The target is a cupin type-2 domain-containing protein from Alphaproteobacteria, possibly a single domain of it: MTDTRPWENQFSVARIDIVEETPTLRVLEMTLQAGEKVPWHWHTNVHDRFYCLAGSVEIECRAPKAMHHLKSGDSCAVAPKVAHEVRNIGSDTVRMMLVQGVGPYDYHPVGIEEKEA

The starting binder is an antibody Fv, made of heavy-chain and light-chain variable domains: VH: DVQLQESGPSLVKPSQTLSLTCSVTGDSIKNHAWSWIRKFPGNRLEYMGFVNYADDPHYNPSLKSRISITRDTSKNQYYLDLNSVTTEDTATYYCANDDDDYWGQGTLVTVSA VL: DIVLTQSPATLSVTPGNSVSLSCRASQSVDNYLHWYQQKSHESPRLLIKYATTLESGIPSRFSGSGSGTDFTLSINSVETEDFGMYFCQQSETNHITFGGGTKLEIK

Co-folded model of the target and the binder:
Amino acid sequence: MTDTRPWENQFSVARIDIVEETPTLRVLEMTLQAGEKVPWHWHTNVHDRFYCLAGSVEIECRAPKAMHHLKSGDSCAVAPKVAHEVRNIGSDTVRMMLVQGVGPYDYHPVGIEEKEA
Amino acid sequence: DVQLQESGPSLVKPSQTLSLTCSVTGDSIKNHAWSWIRKFPGNRLEYMGFVNYADDPHYNPSLKSRISITRDTSKNQYYLDLNSVTTEDTATYYCANDDDDYWGQGTLVTVSA
Amino acid sequence: DIVLTQSPATLSVTPGNSVSLSCRASQSVDNYLHWYQQKSHESPRLLIKYATTLESGIPSRFSGSGSGTDFTLSINSVETEDFGMYFCQQSETNHITFGGGTKLEIK
């Protein structure tokens, strides 16, 4: 059985709605309250295309280093295999659209310590 | 504390392959992307390339025909191989992570007949 | 290739005075410009990322400014521990490049 929300146990944000999904493309709406984040992670195949609908969101990348500050109407893209963290560092609720494709979706957390085996 | 240490030969003959190892302690190498940087005599730095979280390398185009960066997660090490070296490859070689907050101490490699 | 040109090549200063170091990019790198310090016999150390953001643990006498093609590293009241090499680096592309460096030395 394939989990349609593989991120669900990796982080907590106020809301994630799947608008459309195919084997190779996902369109999500995400809501982040003040102080919420999607922790550092990367995807094997998909580009993450972020479109800020409301509020202000920060997206930081590694390898190479980059920082995106998005306000309503702004967008950016993060390539496959680039680690990134998405943060609401403001006081207003962030709403954004996330378009993930093309390719099978996965989620690889970075810097989360594993429990002892 | 994450620590990086370069190891390998200090002297390599022209036309040979320069091979270096970066040993990482204090964290899993899966949690970073890993780079090699070198400093030439005269204090010029060159970013040689990196291997990312998914094991894909990205190389400086001027080195792309000669360079290989690989990693071995079971040994917590990553490697530099530079083929067909000349005296112009004489430099101090550093390993570093993707946020550049952890660096090795550097190892001087001299290419000389 | 994005070329970063640093000036001056050498800057002599008496401790206590303030200095500014310049880095100019051959094309816009937005704010993806970073500053490193390398003292004698040490590895490089990140000082400033994204042109203006001071790295944790770096003294507040260091600051960065600029965007696009023209960038400045400022050191307010230089201390003896600050002498050494300073490099800018751009990460706008996967072809990461460094500037040629500025040597900060005692006058």
């Amino acid at each position: 059985m394939t989990d349609t929300r593989p991120w669900e146990n990796q982080f907590s944000v106020a809301r994630i709605d799947i608008v459309e999904e195919t084997p190779t493309l996902r369109v999500l709406e995400m809501t982040l309250q003040a102080g919420e984040k999607v922790p550092w992670h990367w995807h094997t195949n998909v580009h993450d295309r972020f479109y800020c609908l409301a509020g202000s969101v920060e997206i930081e990348c590694r390898a190479p280093k980059a920082m995106h500050h998005l306000k309503s109407g702004d967008s950016c893209a993060v390539a496959p295999k680039v680690a990134h963290e998405v943060r609401n560092i403001g006081s207003d609720t962030v709403r954004m659209m996330l378009v993930q494709g093309v390719g099978p979706y996965d989620y690889h957390p970075v810097g989360i310590e594993e429990k002892e085996a | 504390d994450v620590q990086l240490q370069e190891s390998g030969p200090s002297l390599v003959k022209p036309s040979q392959t320069l091979s270096l190892t970066c040993s990482v302690t204090g964290d899993s190498i899966k949690n970073h992307a890993w780079s090699w940087i070198r400093k030439f005599p005269g204090n010029r730095l060159e970013y040689m390339g990196f291997v990312n979280y998914a094991d894909d390398p990205h190389y400086n185009p001027s080195l792309k025909s000669r360079i290989s960066i690989t990693r071995d997660t079971s040994k917590n090490q990553y490697y530099l191989d530079l083929n067909s070296v000349t005296t112009e490859d004489t430099a101090t070689y550093y390993c570093a992570n993707d946020d550049d907050d952890y660096w090795g101490q550097g190892t001087l490699v001299t290419v000389s007949a | 290739d994005i070329v970063l040109t640093q000036s001056p090549a050498t800057l002599s200063v008496t401790p206590g005075n303030s200095v500014s170091l310049s880095c100019r990019a051959s094309q816009s790198v937005d704010n993806y410009l970073h500053w490193y310090q390398q003292k004698s016999h040490e590895s490089p150390r990140l000082l400033i990322k994204y042109a203006t953001t001071l790295e944790s643990g770096i003294p507040s006498r260091f600051s960065g400014s600029g965007s696009g093609t023209d960038f400045t590293l400022s050191i307010n009241s230089v201390e003896t521990e600050d002498f050494g090499m300073y490099f800018c680096q751009q990460s706008e592309t996967n072809h990461i490049t460094f500037g040629g460096g500025t040597k900060l030395e005692i006058k």

Residues are numbered sequentially along each chain, without an antibody numbering scheme. The site centers on target residues E60 to M67, which run from a strand through a loop and into another strand. The light chain meets target E60, K65, A66 and M67. The heavy chain meets target R62, A63 and K65 and extends over W42, K81, A83, V110 and G111. All structures here are predictions, and every outcome is computed from them rather than measured.

The first mutant, light-chain Y50->H in CDR-L2, is favored by the calculation. The tyrosine's hydrogen bonds to target E60 and the A66 backbone disappear, but histidine still lies against K65, A66 and M67, and light-chain N31 gains a hydrogen bond to the target M67 backbone. The smaller ring may let the neighboring loops settle more comfortably. This mutant becomes the parent sequence.

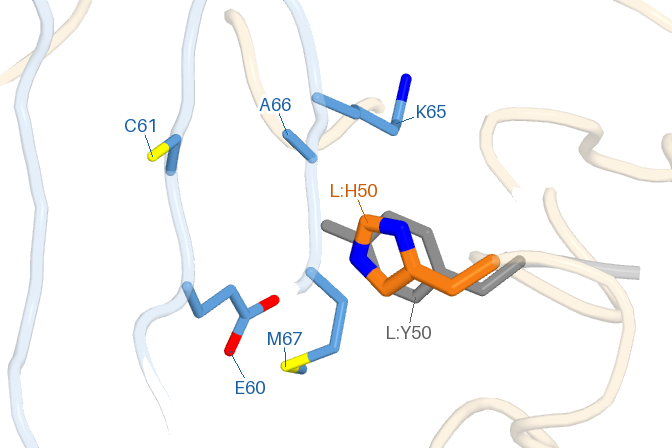
Light-chain Y50->H, with the old side chain in gray, the new one in orange and target residues, including E60, K65, A66 and M67, in blue. The close-ups each come from a single predicted structure, whose polar contacts are dashed; only those that persist from model to model count as bonds in the text.

With heavy-chain N31->L in CDR-H1, predicted affinity decreases. Asparagine rests against target G111 and hydrogen-bonds to its backbone, whereas leucine only grazes that loop. Exposed backbone probably suits a polar partner better than a hydrocarbon. New salt bridges from heavy-chain D98 and D99 to target R62 do not compensate, and the asparagine stays.

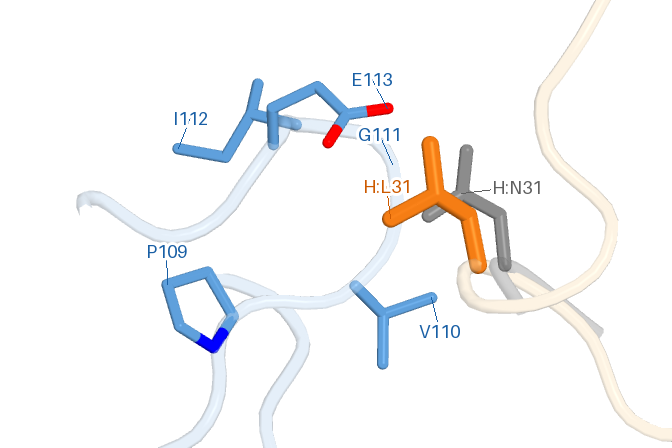
Heavy-chain N31->L beside target P109 to E113.

Combining heavy-chain Y53->F with light-chain Y32->L and N94->Y gives a mutant that is predicted to bind more tightly. In CDR-H2, phenylalanine keeps the tyrosine's contacts with target W42, A83 and V110 and adds R62 and A63, a largely nonpolar setting in which a hydroxyl may be dispensable. The CDR-L1 leucine still covers target A66, and the CDR-L3 tyrosine lies against P64, which asparagine hardly reached.

Nearby, heavy-chain F50 also gains contact with target P64, while heavy-chain H32 and D98 form a hydrogen bond and a salt bridge, respectively, with target R62. The credit cannot be divided among the three mutations, and all enter the parent sequence.

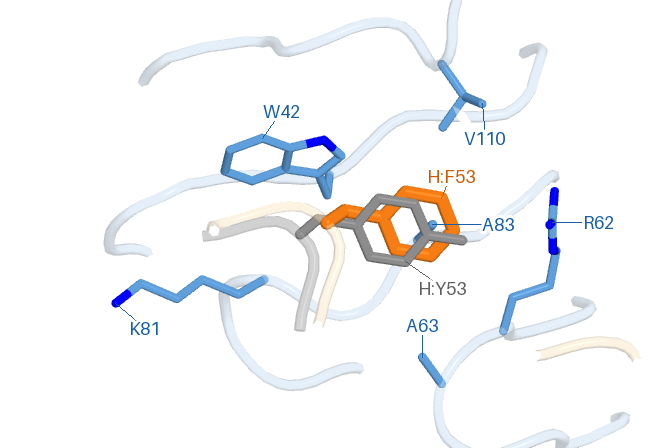
Heavy-chain Y53->F among target W42, R62, A63, K81, A83 and V110.

The next mutant carries heavy-chain F50->Y with light-chain L32->D and S91->Y, and the modelled interface deteriorates sharply. Heavy-chain position 50 largely withdraws from target A63 and P64, and the aspartate leaves A66 without the leucine's cover. Tyrosine at light-chain 91 still touches target K65 but lacks serine's hydrogen bond to its backbone. Light-chain Y36 also loses its hydrogen bond to target K65, and light-chain K49 its salt bridge to E60. Any of these losses could contribute, and the parent sequence is retained.

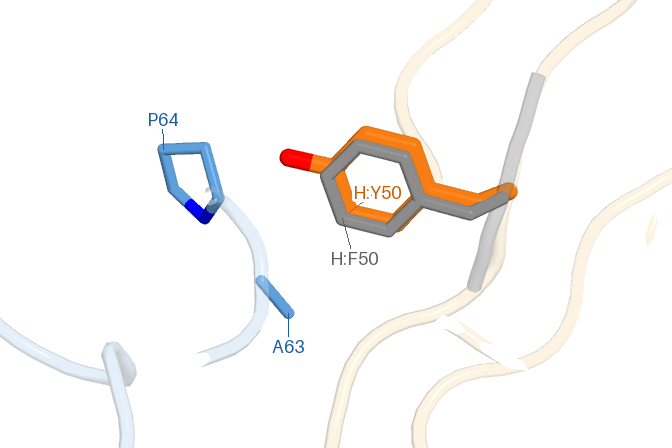
Heavy-chain F50->Y next to target A63 and P64.

Light-chain S91->T, on its own, leaves predicted affinity about the same. Threonine preserves both the contact with target K65 and the hydrogen bond to its backbone, as might be expected of another small hydroxyl-bearing residue. The extra methyl group brings no clear benefit, so serine is kept.

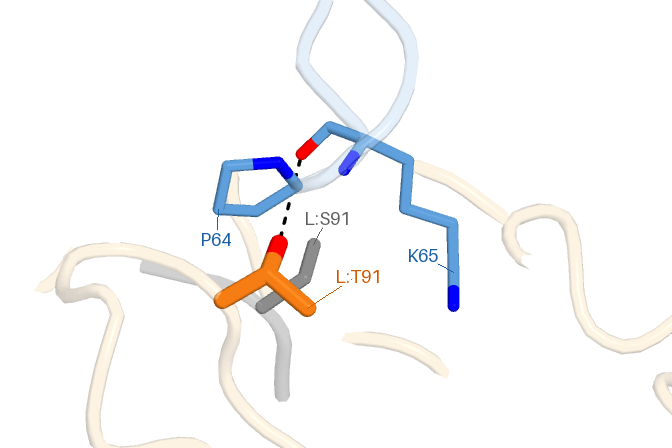
Light-chain S91->T beside target P64 and K65.

Heavy-chain D100->I, together with light-chain N31->D and K49->Y, is strongly disfavored by the calculation. Isoleucine in CDR-H3 cannot make the aspartate's salt bridge to target K65, and tyrosine at the framework position cannot make the lysine's salt bridge to target E60. Light-chain 31, by now only at the fringe of the interface, loses touch. The Fv shifts, leaving the new tyrosine loosely near target K115 and E116. The missing charge pairs are a plausible cause, though neither is tested alone, and none of these mutations is adopted.

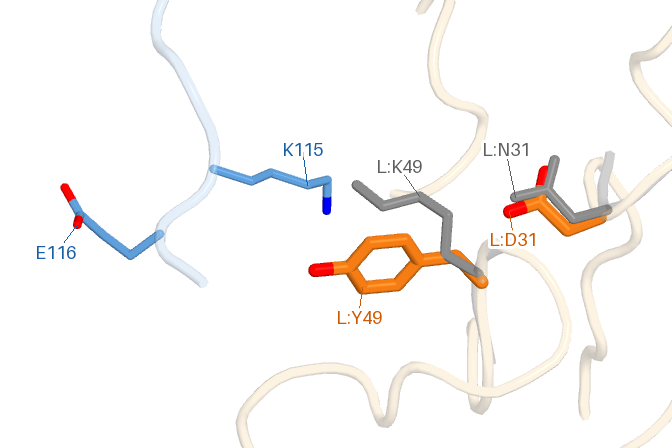
Light-chain K49->Y and N31->D, with the old binder laid onto the new pose and target K115 and E116 drawn.

The calculation is essentially indifferent to heavy-chain G26->D in CDR-H1. Glycine only brushes target E113, and aspartate makes no lasting contact, so the position seems too peripheral to matter here. The parent sequence is unchanged.

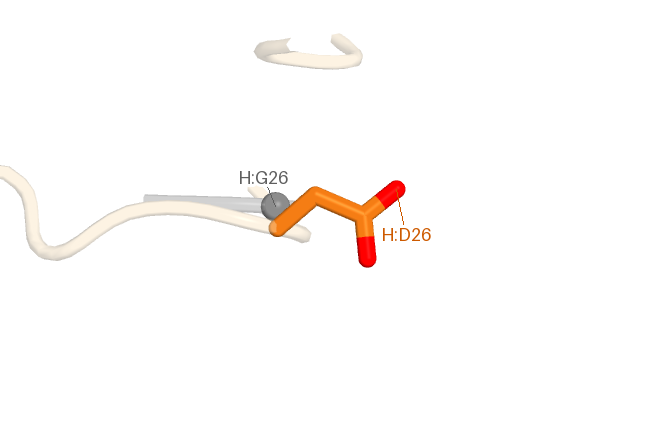
Heavy-chain G26->D, with no target residue close enough to be drawn.

A mutant with heavy-chain N52->H, F53->P and D98->N underperforms in silico by a wide margin. Histidine gains a hydrogen bond to the target A63 backbone and a contact with K81. Proline, however, retains only W42 from the broad patch that phenylalanine covered. Asparagine gives up the salt bridge to target R62 and instead bonds to K65 through its own backbone. Heavy-chain D100 now pairs with R62, but heavy-chain N31 and H32 lose their hydrogen bonds to target G111 and R62. The new polar contacts apparently cannot replace what is lost, and the set is discarded.

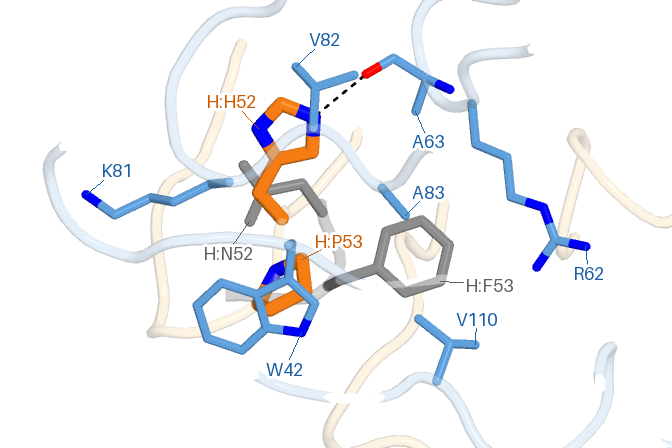
Heavy-chain F53->P and N52->H near target W42, R62, A63, K81, A83 and V110.

Light-chain N31->R in CDR-L1 makes no appreciable difference to the prediction. In the parent sequence, asparagine only skims target M67 and H69, and the longer, charged arginine finds no stable partner. The mutation is not carried forward.

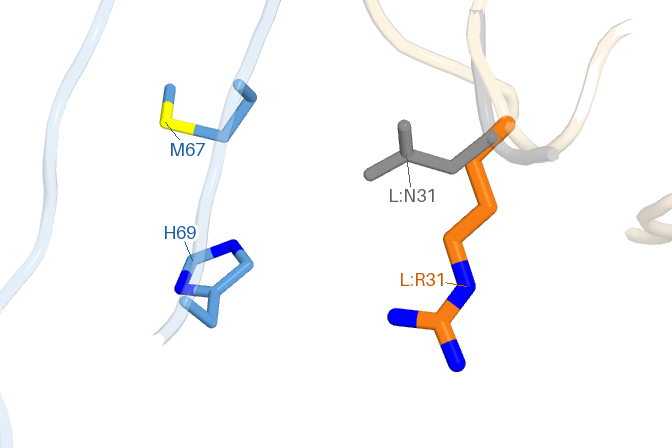
Light-chain N31->R near target M67 and H69.

After light-chain H50->K, the Fv is predicted to bind more weakly. Lysine forms a salt bridge with target E60 and still touches M67, but loses the histidine's contact with A66. Across the interface, heavy-chain H32 and D98 lose contacts with target R62, and the salt bridge from heavy-chain D56 to target K81 breaks. An attractive charge pair can thus accompany a poorer overall fit. Of the three residues tried here, the compact ring seems to fit best, and histidine remains.

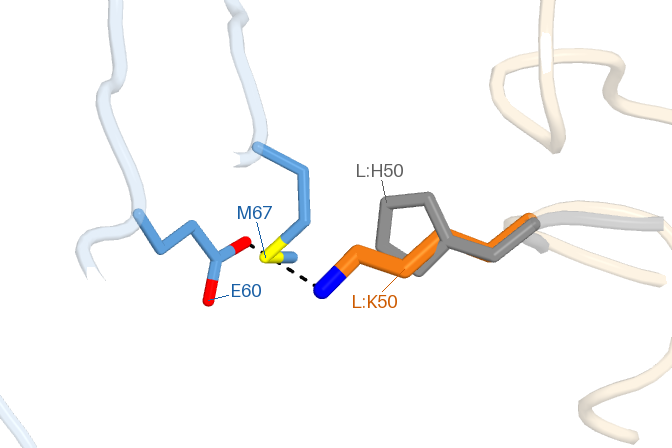
Light-chain H50->K, with the old binder laid onto the new pose and target E60 and M67 drawn.

Heavy-chain F50->E in CDR-H2 is disfavored by the calculation. Phenylalanine covers target A63 and P64, while glutamate keeps only a marginal contact with A63. Neither target side chain can pair with a charge. Since tyrosine also pulled away in the earlier triple mutant, this spot appears to prefer a wholly nonpolar side chain, and phenylalanine is retained.

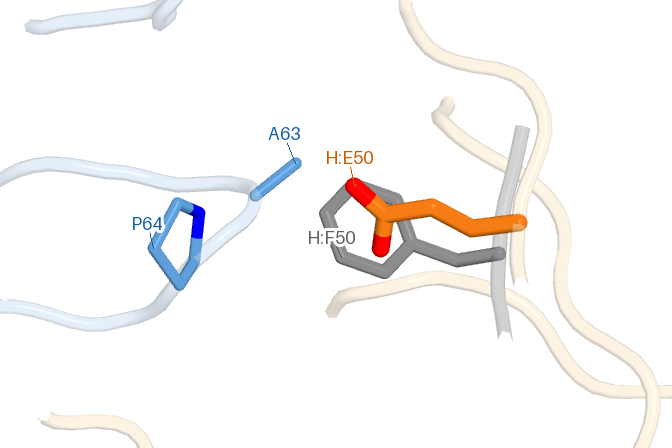
Heavy-chain F50->E beside target A63 and P64.

Predicted affinity decreases when heavy-chain H32->N, N52->E and D99->G are made together. Asparagine preserves the hydrogen bond to target R62, glutamate rests against K81, and glycine removes a negative charge that sat close to target E60. These changes look harmless or helpful, yet heavy-chain F50 loses contact with target P64, and light-chain K49 with K65. Glycine might loosen CDR-H3, but the contacts do not establish a cause. The parent sequence stands.

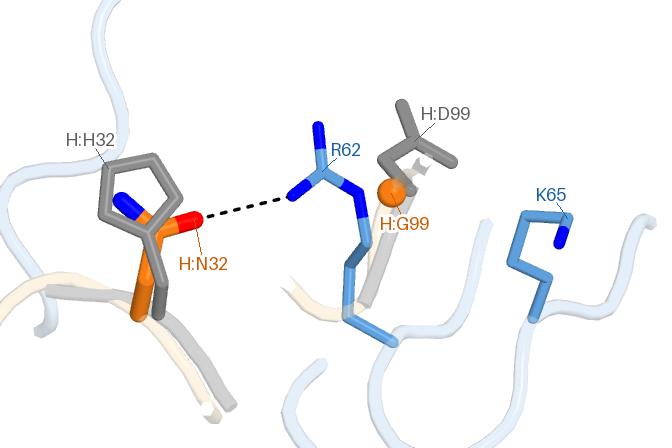
Heavy-chain D99->G and H32->N near target R62 and K65.

Light-chain L32->F performs about as well in silico as the parent sequence. Phenylalanine covers target A66, as leucine does, and also reaches H68, while light-chain K49 slips off target K65. Either hydrophobic side chain seems adequate, and leucine is kept.

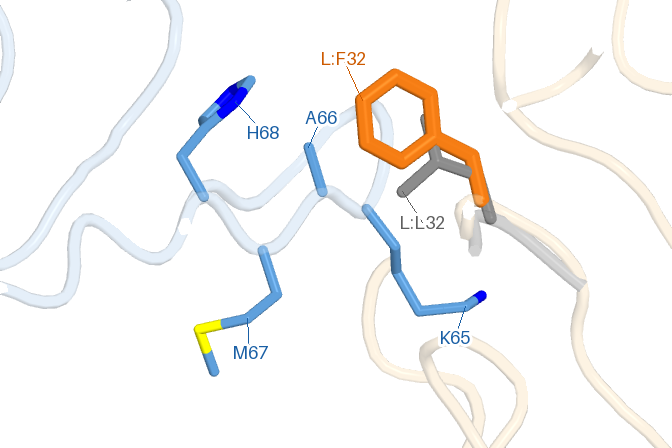
Light-chain L32->F alongside target K65, A66, M67 and H68.

With heavy-chain D98->R in CDR-H3, the modelled interface deteriorates greatly. The aspartate's salt bridge to target R62 is lost, and arginine lies against A63 instead. The Fv moves, separating heavy-chain H32 from target R62 and heavy-chain F50 from A63 and P64. Repulsion between the arginines may contribute, but neutral asparagine also appeared in a much poorer mutant, which is consistent with a need for the negative charge itself. Aspartate stays.

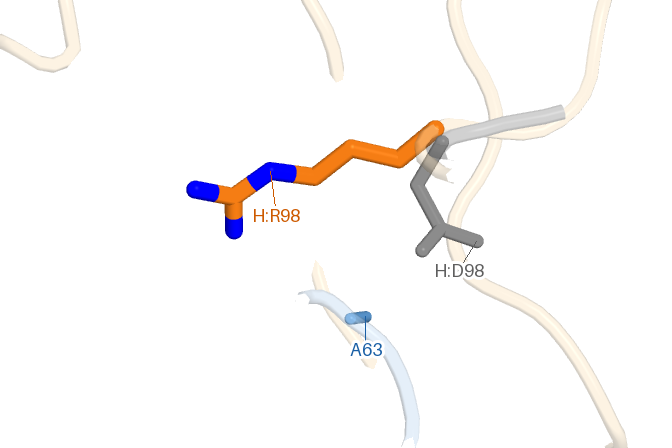
Heavy-chain D98->R, with the old binder laid onto the new pose and target A63 drawn.

Light-chain S91->K in CDR-L3 is predicted to bind more weakly. The hydrogen bond to the target K65 backbone disappears, and the new lysine scarcely reaches that residue. The binder shifts, breaking the contact of heavy-chain F53 with target W42 and the salt bridge of heavy-chain D56 with K81. Taken with the threonine and tyrosine mutants, this suggests that the position needs a short side chain with a hydroxyl. Serine is retained.

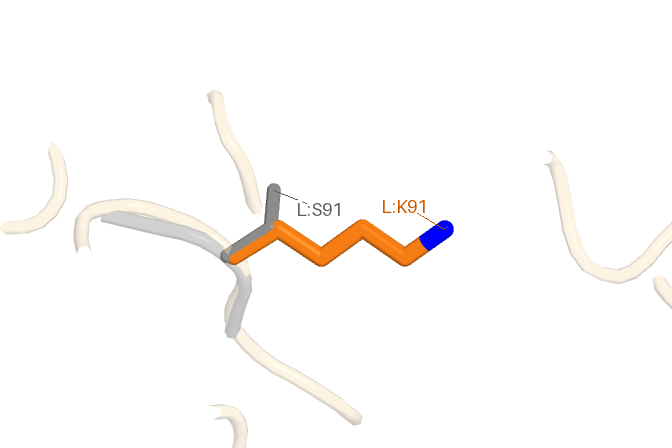
Light-chain S91->K, with the old binder laid onto the new pose and no target residue close enough to be drawn.

The best design is therefore the third mutant, which carries heavy-chain Y53->F and light-chain Y32->L, Y50->H and N94->Y. The calculation strongly favors it over the starting Fv, and its interface is predicted with confidence.

Its sequence is: VH: DVQLQESGPSLVKPSQTLSLTCSVTGDSIKNHAWSWIRKFPGNRLEYMGFVNFADDPHYNPSLKSRISITRDTSKNQYYLDLNSVTTEDTATYYCANDDDDYWGQGTLVTVSA VL: DIVLTQSPATLSVTPGNSVSLSCRASQSVDNLLHWYQQKSHESPRLLIKHATTLESGIPSRFSGSGSGTDFTLSINSVETEDFGMYFCQQSETYHITFGGGTKLEIK

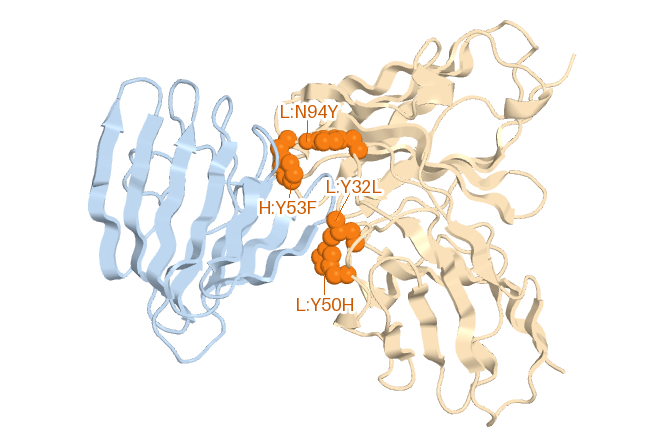
The final complex, with the target in pale blue, the binder in pale orange and the side chains that differ from the start as orange spheres.

Against this target, the predictions favor nonpolar cover surrounded by well-placed charges. Heavy-chain F53 spans the patch formed by target W42, A63, A83 and V110, while heavy-chain F50 and light-chain Y94 lie against target P64. Target A66 is served by leucine or phenylalanine at light-chain 32, with histidine preferred at light-chain 50. The favored models pair heavy-chain D98, D100 and D56 with target R62, K65 and K81, respectively, and light-chain K49 with target E60, although only D98 is tested alone. They also satisfy exposed target backbone with small polar residues: asparagine at heavy-chain 31 for G111, and serine or threonine at light-chain 91 for K65.

The predictions argue against putting a charge on the nonpolar contacts, reversing the charge that faces target R62, or placing long or bulky side chains at light-chain 91. Mutations at the rim, such as heavy-chain 26 and light-chain 31, offer little, and a new salt bridge is not expected to help if it costs the fit elsewhere.